# Binding a strand edge and helix on PncC

An exposed β-strand edge offers backbone hydrogen bonds to a partner that can line up with it, but water offers those bonds too. At this site on the bacterial nicotinamide-nucleotide amidohydrolase PncC, a binder had to pair with such an edge, cover the neighbouring helix and accommodate several acidic side chains.

Target sequence: MSLPFSVLEAAKARGMMIATAESCTGGMVAAALTDIPGSSAVVDRGMVTYTNAAKVEMLGVAQSTLDTHGAVSEQIAAEMATGALHQSHAQLAVAITGIAGPGGSEHKPEGRVCFGLAGPDGVTTQTVEFGAVGRANVRASARDHALGLLLGALTGI

Starting binder, a 63-residue minibinder: SREERERRRRYGRRYAERGLEYQGYELVYEDEDRLRFVNEDMEAEISFDEDGRLRMRMRKRRR

Predicted starting complex, target first:
Amino acid sequence: MSLPFSVLEAAKARGMMIATAESCTGGMVAAALTDIPGSSAVVDRGMVTYTNAAKVEMLGVAQSTLDTHGAVSEQIAAEMATGALHQSHAQLAVAITGIAGPGGSEHKPEGRVCFGLAGPDGVTTQTVEFGAVGRANVRASARDHALGLLLGALTGI
Amino acid sequence: SREERERRRRYGRRYAERGLEYQGYELVYEDEDRLRFVNEDMEAEISFDEDGRLRMRMRKRRR
Repeated sequence: MSLPFSVLEAAKARGMMIATAESCTGGMVAAALTDIPGSSAVVDRGMVTYTNAAKVEMLGVAQSTLDTHGAVSEQIAAEMATGALHQSHAQLAVAITGIAGPGGSEHKPEGRVCFGLAGPDGVTTQTVEFGAVGRANVRASARDHALGLLLGALTGI
Repeated sequence: SREERERRRRYGRRYAERGLEYQGYELVYEDEDRLRFVNEDMEAEISFDEDGRLRMRMRKRRR
């Protein structure tokens, strides 16, 4: 079974709706989920906040957090995930903010991606260093990692 | 607190591990501070910071 299909089935089994908050992945997570027929049963919405202003306006990310930590940070990933949860009818939200390349940004290396996962038990974050493997590869790997986080949350106790 | 840190480590590990397993990774090393997962092409090394937050480094396996 594909990873997106597994996520949707797990969400159906739990009676949970999903939202996404994407930056560097550009909507690829939402696209992967909605490529599966019947996904509207558990996918509420995807928010693509490619600019810092969009993160503030769409997700309620604090400008001070952006100023202090930069967009590619666990602090921003947490706020993005929490915002996606609050701005939707979802019970589980995943956020992705990172540096796909080419080159680094904010004194941070290419391939660093921060993830947020917000649900009934609160919010968690992770940072993954995918490395300088090319823009397309970073984005695809980040998409798959986000789907894995959703699945892990949905298939836990 | 210590309890929050331990809970965060447990949840972070579970979420990441499940996704890696679905992507064909298997655990090949584990100690108190680190885990290493591999598939045919890639290695994922997991560690935790002082607050219990998960950090992961991905790299291509040699040959």

All structures here were predicted, and every outcome was computed from their interfaces rather than measured.

In the starting model, the binder's first helix lay against the target's C-terminal helix, while its fourth strand formed backbone hydrogen bonds with target T127 and E129. Each trial mutated the working design, the best so far, and was compared with it.

## The two contact surfaces

Trial 1, Y15K+L54A+R55H+R57N, scored far below the starting design and was dropped. Binder Y15 had rested against target L117, G152 and A153, while binder L54, R55 and R57 had lined target Q126, T127 and E129. The variant could not be placed reliably. Replacing a ring with a charge and shortening leucine may have removed useful packing, but no single mutation could be blamed.

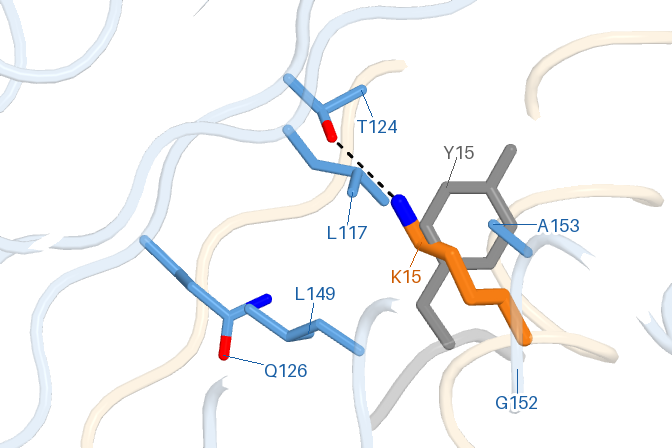
Y15K near target L117, G152 and A153, with the old side chain gray, the new one orange and target residues blue. Each close-up shows one of several predicted models, with close polar atoms joined by dashes; some don't hold up in repeat predictions, and the text doesn't count them.

In trial 2, A16N+R53Y brought a large predicted loss and was discarded. Binder A16 in the helix had only grazed target Q126 and L149, as strand residue R53 had grazed target E74 and T125. Asparagine is larger and less helix-friendly than alanine, a possible cost, though these faint contacts did not explain why the binding mode became uncertain.

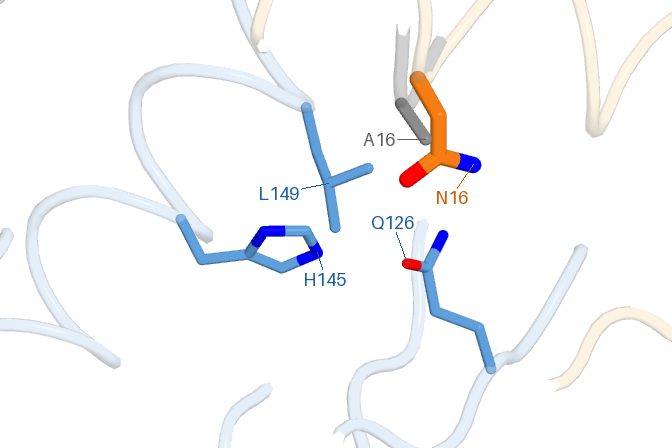
A16N beside target Q126, H145 and L149.

## Along the paired strand

With R57E in trial 3, predicted affinity increased, giving a new working design. Both arginine and glutamate at this binder strand position lay against target E129. The contacts did not explain the gain, and simple charge matching would have suggested the opposite, since two acids were now neighbours.

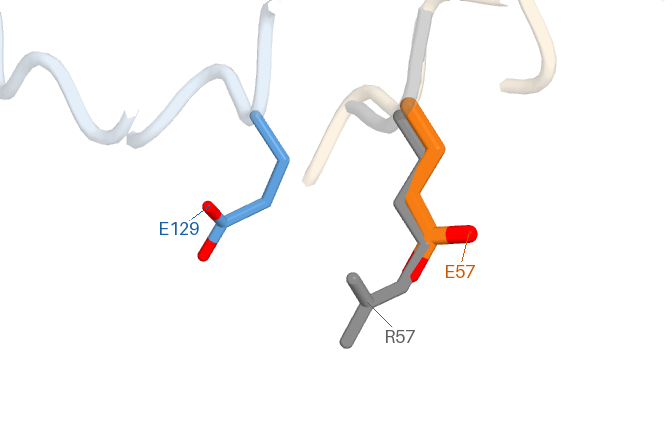
R57E next to target E129.

Trial 4 combined L54S+E57D, scored far lower and was set aside. Binder L54 had covered target Q126 and bonded through its backbone to target T127, with binder E57 alongside target E129. No dependable complex emerged. Both replacements are shorter, and aspartate is a poor strand former, so the pairing may have suffered.

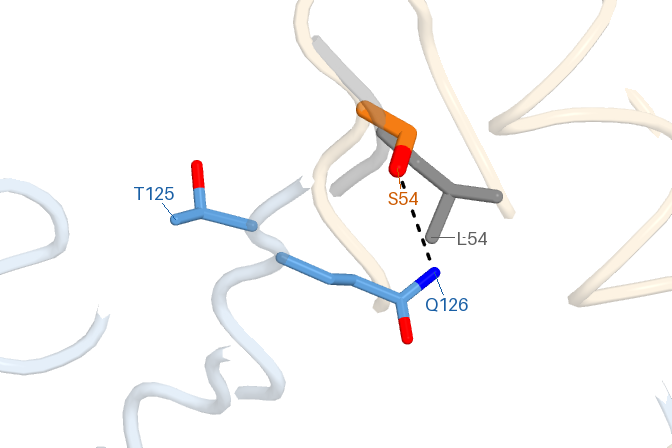
L54S near target T125 and Q126.

Y11L+R53Y+R55K+M56I gave a predicted gain in trial 5 and was carried forward. Binder position 11, in the helix, shifted its contact from target D121 to T124, and binder Y15 gained a hydrogen bond to D121. On the binder strand, Y53 gave up arginine's salt bridge with target E74, present since trial 3, and leaned on target T125. K55 took over that bridge, leaving arginine's contacts with target T127 and E129 and its proximity to the like-charged R112. Binder I56 lost methionine's contact with target H145 but retained V128 and the backbone bonds, and its β-branched shape suits strands. Credit could not be divided, but R53Y was evidently acceptable in this company.

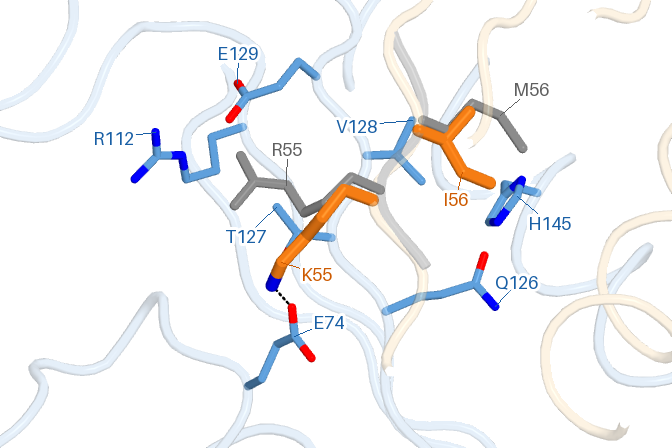
M56I and R55K among target E74, R112, T127, V128, E129 and H145.

## The helix-to-helix face

Predicted affinity fell sharply in trial 6, Y15L+Y22W, which was not kept. Binder Y15 had combined nonpolar packing with its hydrogen bond to target D121. Binder Y22 had touched target L3 and L151 and hydrogen-bonded to S6 and the backbone of M1 and S2. The new placement was uncertain. Both mutations removed a hydroxyl, and tryptophan added bulk, so lost bonds and crowding were both plausible.

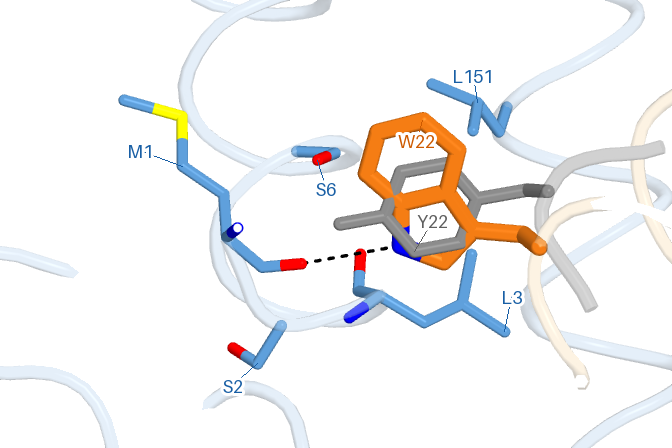
Y22W near target M1, S2, L3, S6 and L151.

Trial 7, L11M+R14K+R18K+Y53K, also scored far below the working design, which stayed. Binder R14 had formed a salt bridge with target D121, and binder R18 had lain over target L151 and G152. Binder L11 and Y53 had met target T124 and T125. The variant had no reliable placement. Lysine preserves arginine's charge but not its flat, hydrogen-bonding guanidinium group, one possible cause among several.

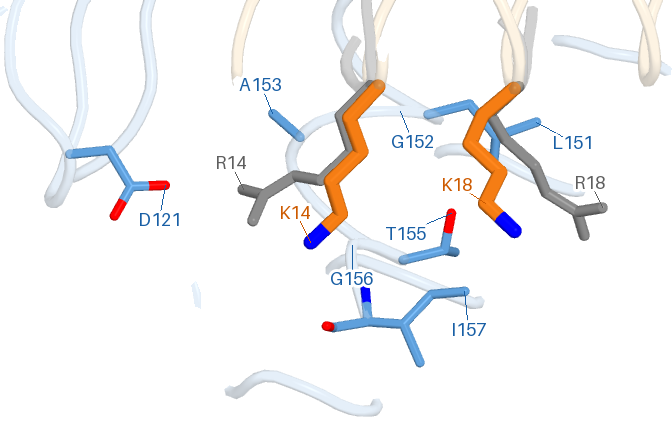
R18K and R14K near target D121, L151, G152 and G156, with the variant overlaid on the earlier design's pose.

Y22R+M58N, in trial 8, produced a large predicted loss and was abandoned. Binder Y22 had sat by the target's N-terminus and L151, and binder M58 against target F130 at the end of the strand pairing. The model no longer settled on a binding mode, perhaps because charged and polar groups suited those hydrophobic neighbours poorly.

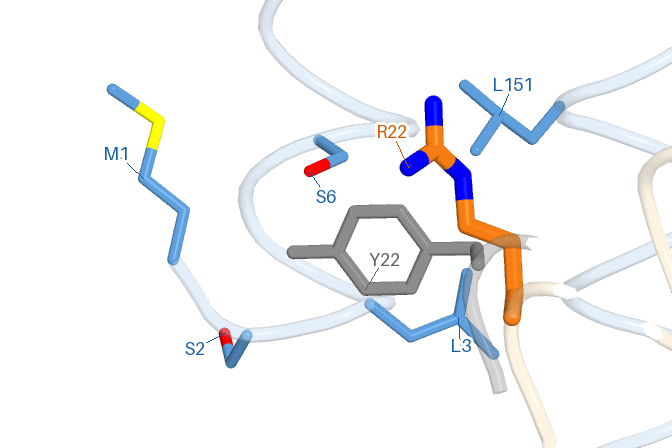
Y22R beside target M1, S2, L3, S6 and L151.

In trial 9, Y22A+Q23M scored higher and became the working design. Binder A22 surrendered tyrosine's hydrogen bonds and touched only target L151. Binder M23 settled against target H145 and G148, where glutamine had merely brushed L3 and D144. Glycine leaves room on a helix surface, and methionine probably filled it. Elsewhere, binder Y53 gained contact with target E74 as binder K55 lost its bridge there, and binder R18 replaced R14 against target G156. Tyrosine's hydrogen bonds at position 22 were dispensable in this combination.

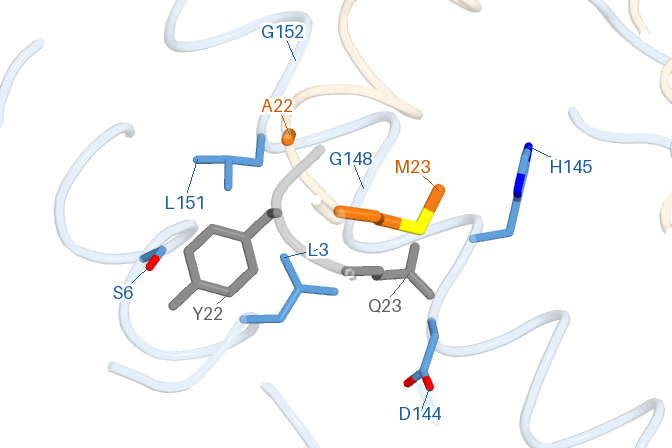
Y22A and Q23M near target L3, H145, G148 and L151.

## Strand side chains and their neighbours

Y53I alone, in trial 10, greatly decreased predicted affinity, so tyrosine stayed. Both side chains at this binder position contacted target E74, leaving the loss unexplained by contact partners. The longer, flatter tyrosine may have covered this polar patch better.

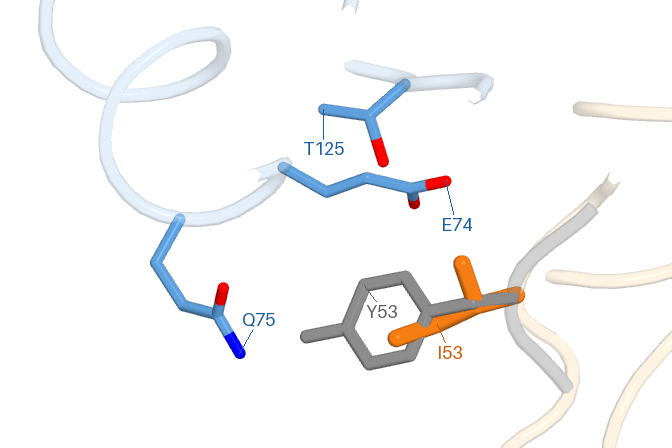
Y53I near target E74, Q75 and T125.

Trial 11 paired R18L+E57P, and its large predicted loss ruled it out. Binder R18 had covered target G152 and G156 and hydrogen-bonded to the G156 backbone, while binder E57 had flanked target E129. The resulting complex was uncertain. Leucine cannot make that side-chain bond, and proline, with its constrained backbone and missing amide hydrogen, probably disturbed the strand.

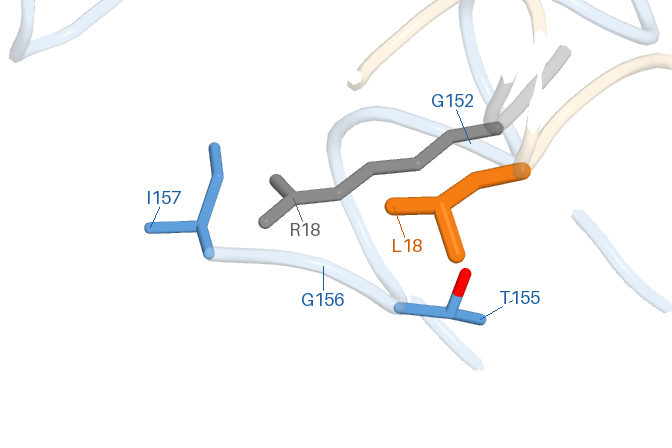
R18L beside target G152, G156 and I157.

Predicted affinity rose with E17K+K55T in trial 12, and both mutations were adopted. Binder helix position 17 had no consistent target contact before or after. Binder K55 had been near the positive target R112, whereas T55 rested against target T127. Removing that repulsion and adding a strand-favoring residue plausibly helped, though an indirect effect of E17K could not be excluded.

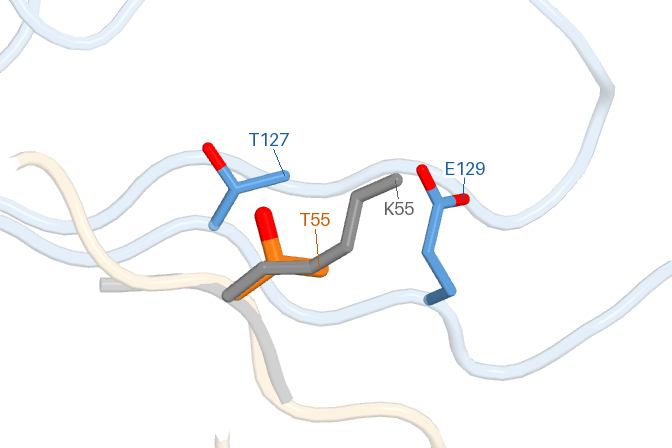
K55T near target T127 and E129.

## The edges of the helix patch and strand

M23L in trial 13 left predicted affinity essentially unchanged, and methionine was retained. Binder M23 had touched target D144, H145 and G148, while leucine touched L3 and G148, and binder A22 also reached G148. Either nonpolar side chain apparently covered this glycine adequately.

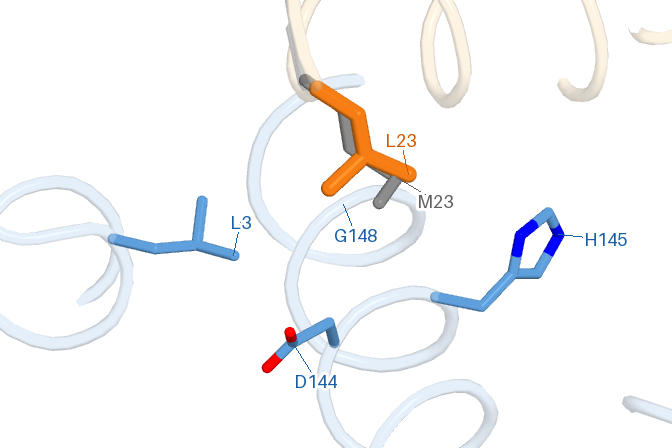
M23L among target L3, D144, H145 and G148.

Trial 14, L11V+M23L+Y53E+M58N, scored far worse and was dropped. Its placement was unreliable, and since M23L alone had been neutral, suspicion fell on the rest. Valine shortened the binder residue facing target T124, binder E53 put an acid where tyrosine had met target E74, and binder N58 put an amide where methionine had met target V128 and F130.

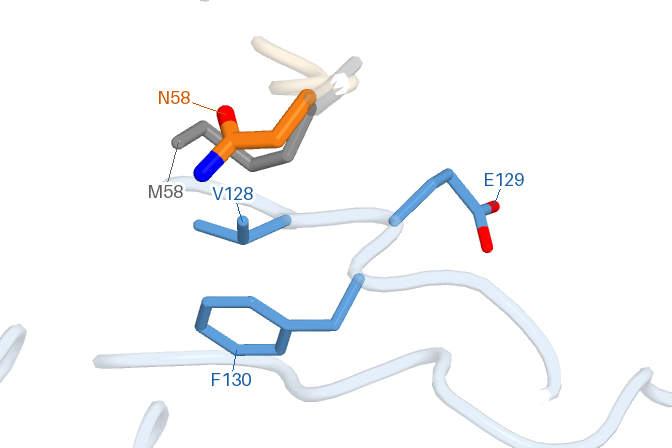
M58N near target V128, E129 and F130, with the variant overlaid on the earlier design's pose.

A large predicted loss followed L11G+M58E in trial 15, and neither was kept. Binder G11 scarcely reached target T124, and binder R14 and Y15 lost their salt bridge and packing, respectively, with target D121. Binder E58 retained methionine's contacts with target V128 and F130 and its backbone bond to E129. Glycine may have loosened the helix, and a charge against hydrophobic residues may be costly even when contacts persist.

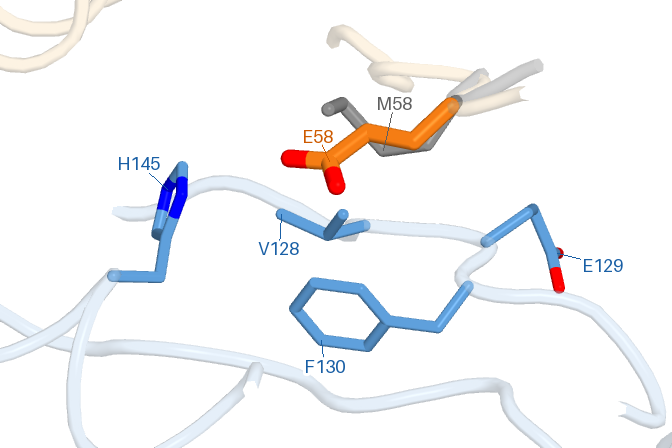
M58E beside target V128, E129, F130 and H145.

With M23Y+L54Y in trial 16, predicted affinity decreased steeply, and the working design stood. Binder M23 had fitted against target D144, H145 and G148, and binder L54 against target Q126. No convincing pose was found, possibly because one or both rings were too bulky.

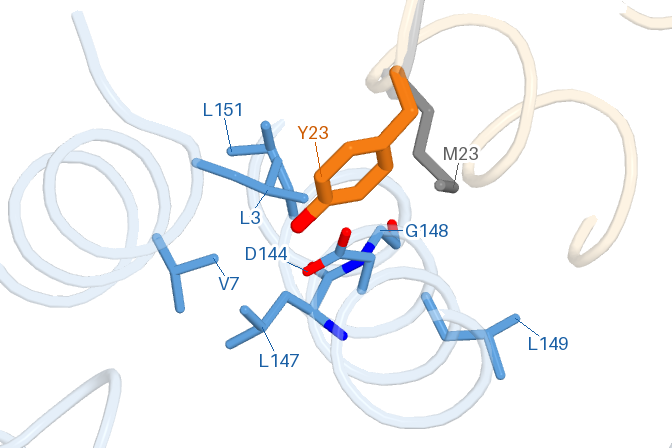
M23Y near target L3, D144, G148 and L151, with the variant overlaid on the earlier design's pose.

Trial 17, R18Y, scored about level with the working design and was not adopted. Tyrosine at this binder position covered target G152 and G156 as arginine had, although binder R14's salt bridge and Y15's packing with target D121 were lost. Both side chains carry flat groups, which may suit a glycine-rich surface.

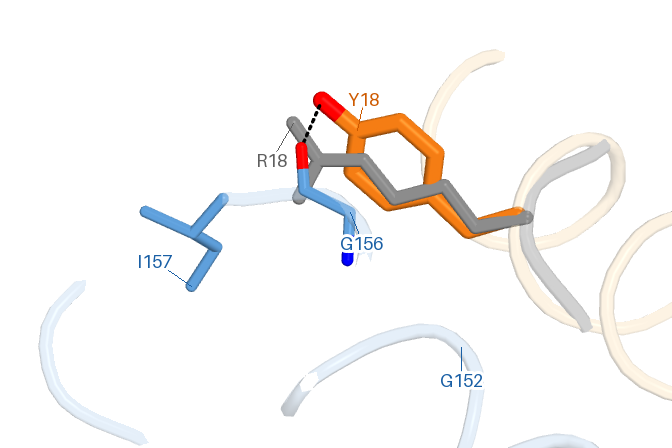
R18Y near target G152, G156 and I157.

## The whole interface

The best design came from trial 12. It scored far above the start, with a confidently predicted interface, and carried Y11L+E17K+Y22A+Q23M+R53Y+R55T+M56I+R57E.

Final binder: SREERERRRRLGRRYAKRGLEAMGYELVYEDEDRLRFVNEDMEAEISFDEDGYLTIEMRKRRR

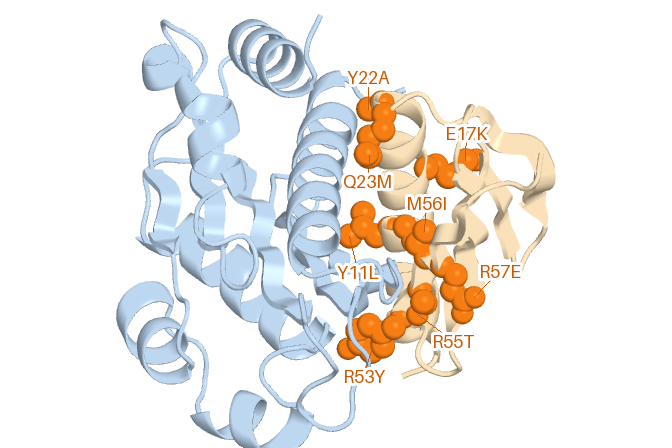
The final complex, with the target pale blue, the binder pale orange and side chains that differ from the start as orange spheres.

On the binder strand, the predictions favored backbone pairing of positions 54, 56 and 58 with target T127 and E129, with nonpolar L54, I56 and M58 against target Q126, V128 and F130. They preferred tyrosine to isoleucine at 53, accepted uncharged threonine at 55 and favored glutamate over arginine at 57.

On the binder helix, they favored L11 against target T124, R14 and Y15 by target D121, and Y15's ring against target L117 and A153. Arginine or tyrosine served at 18 over target G152 and G156, and a small residue at 22 went well with methionine or leucine at 23 over target G148.

The predictions argued against proline in the strand, polar residues at 58, shortening 11 or 54, removing the ring at 15 and adding rings at 23 and 54. These warnings came from combined mutations, so each remained tentative.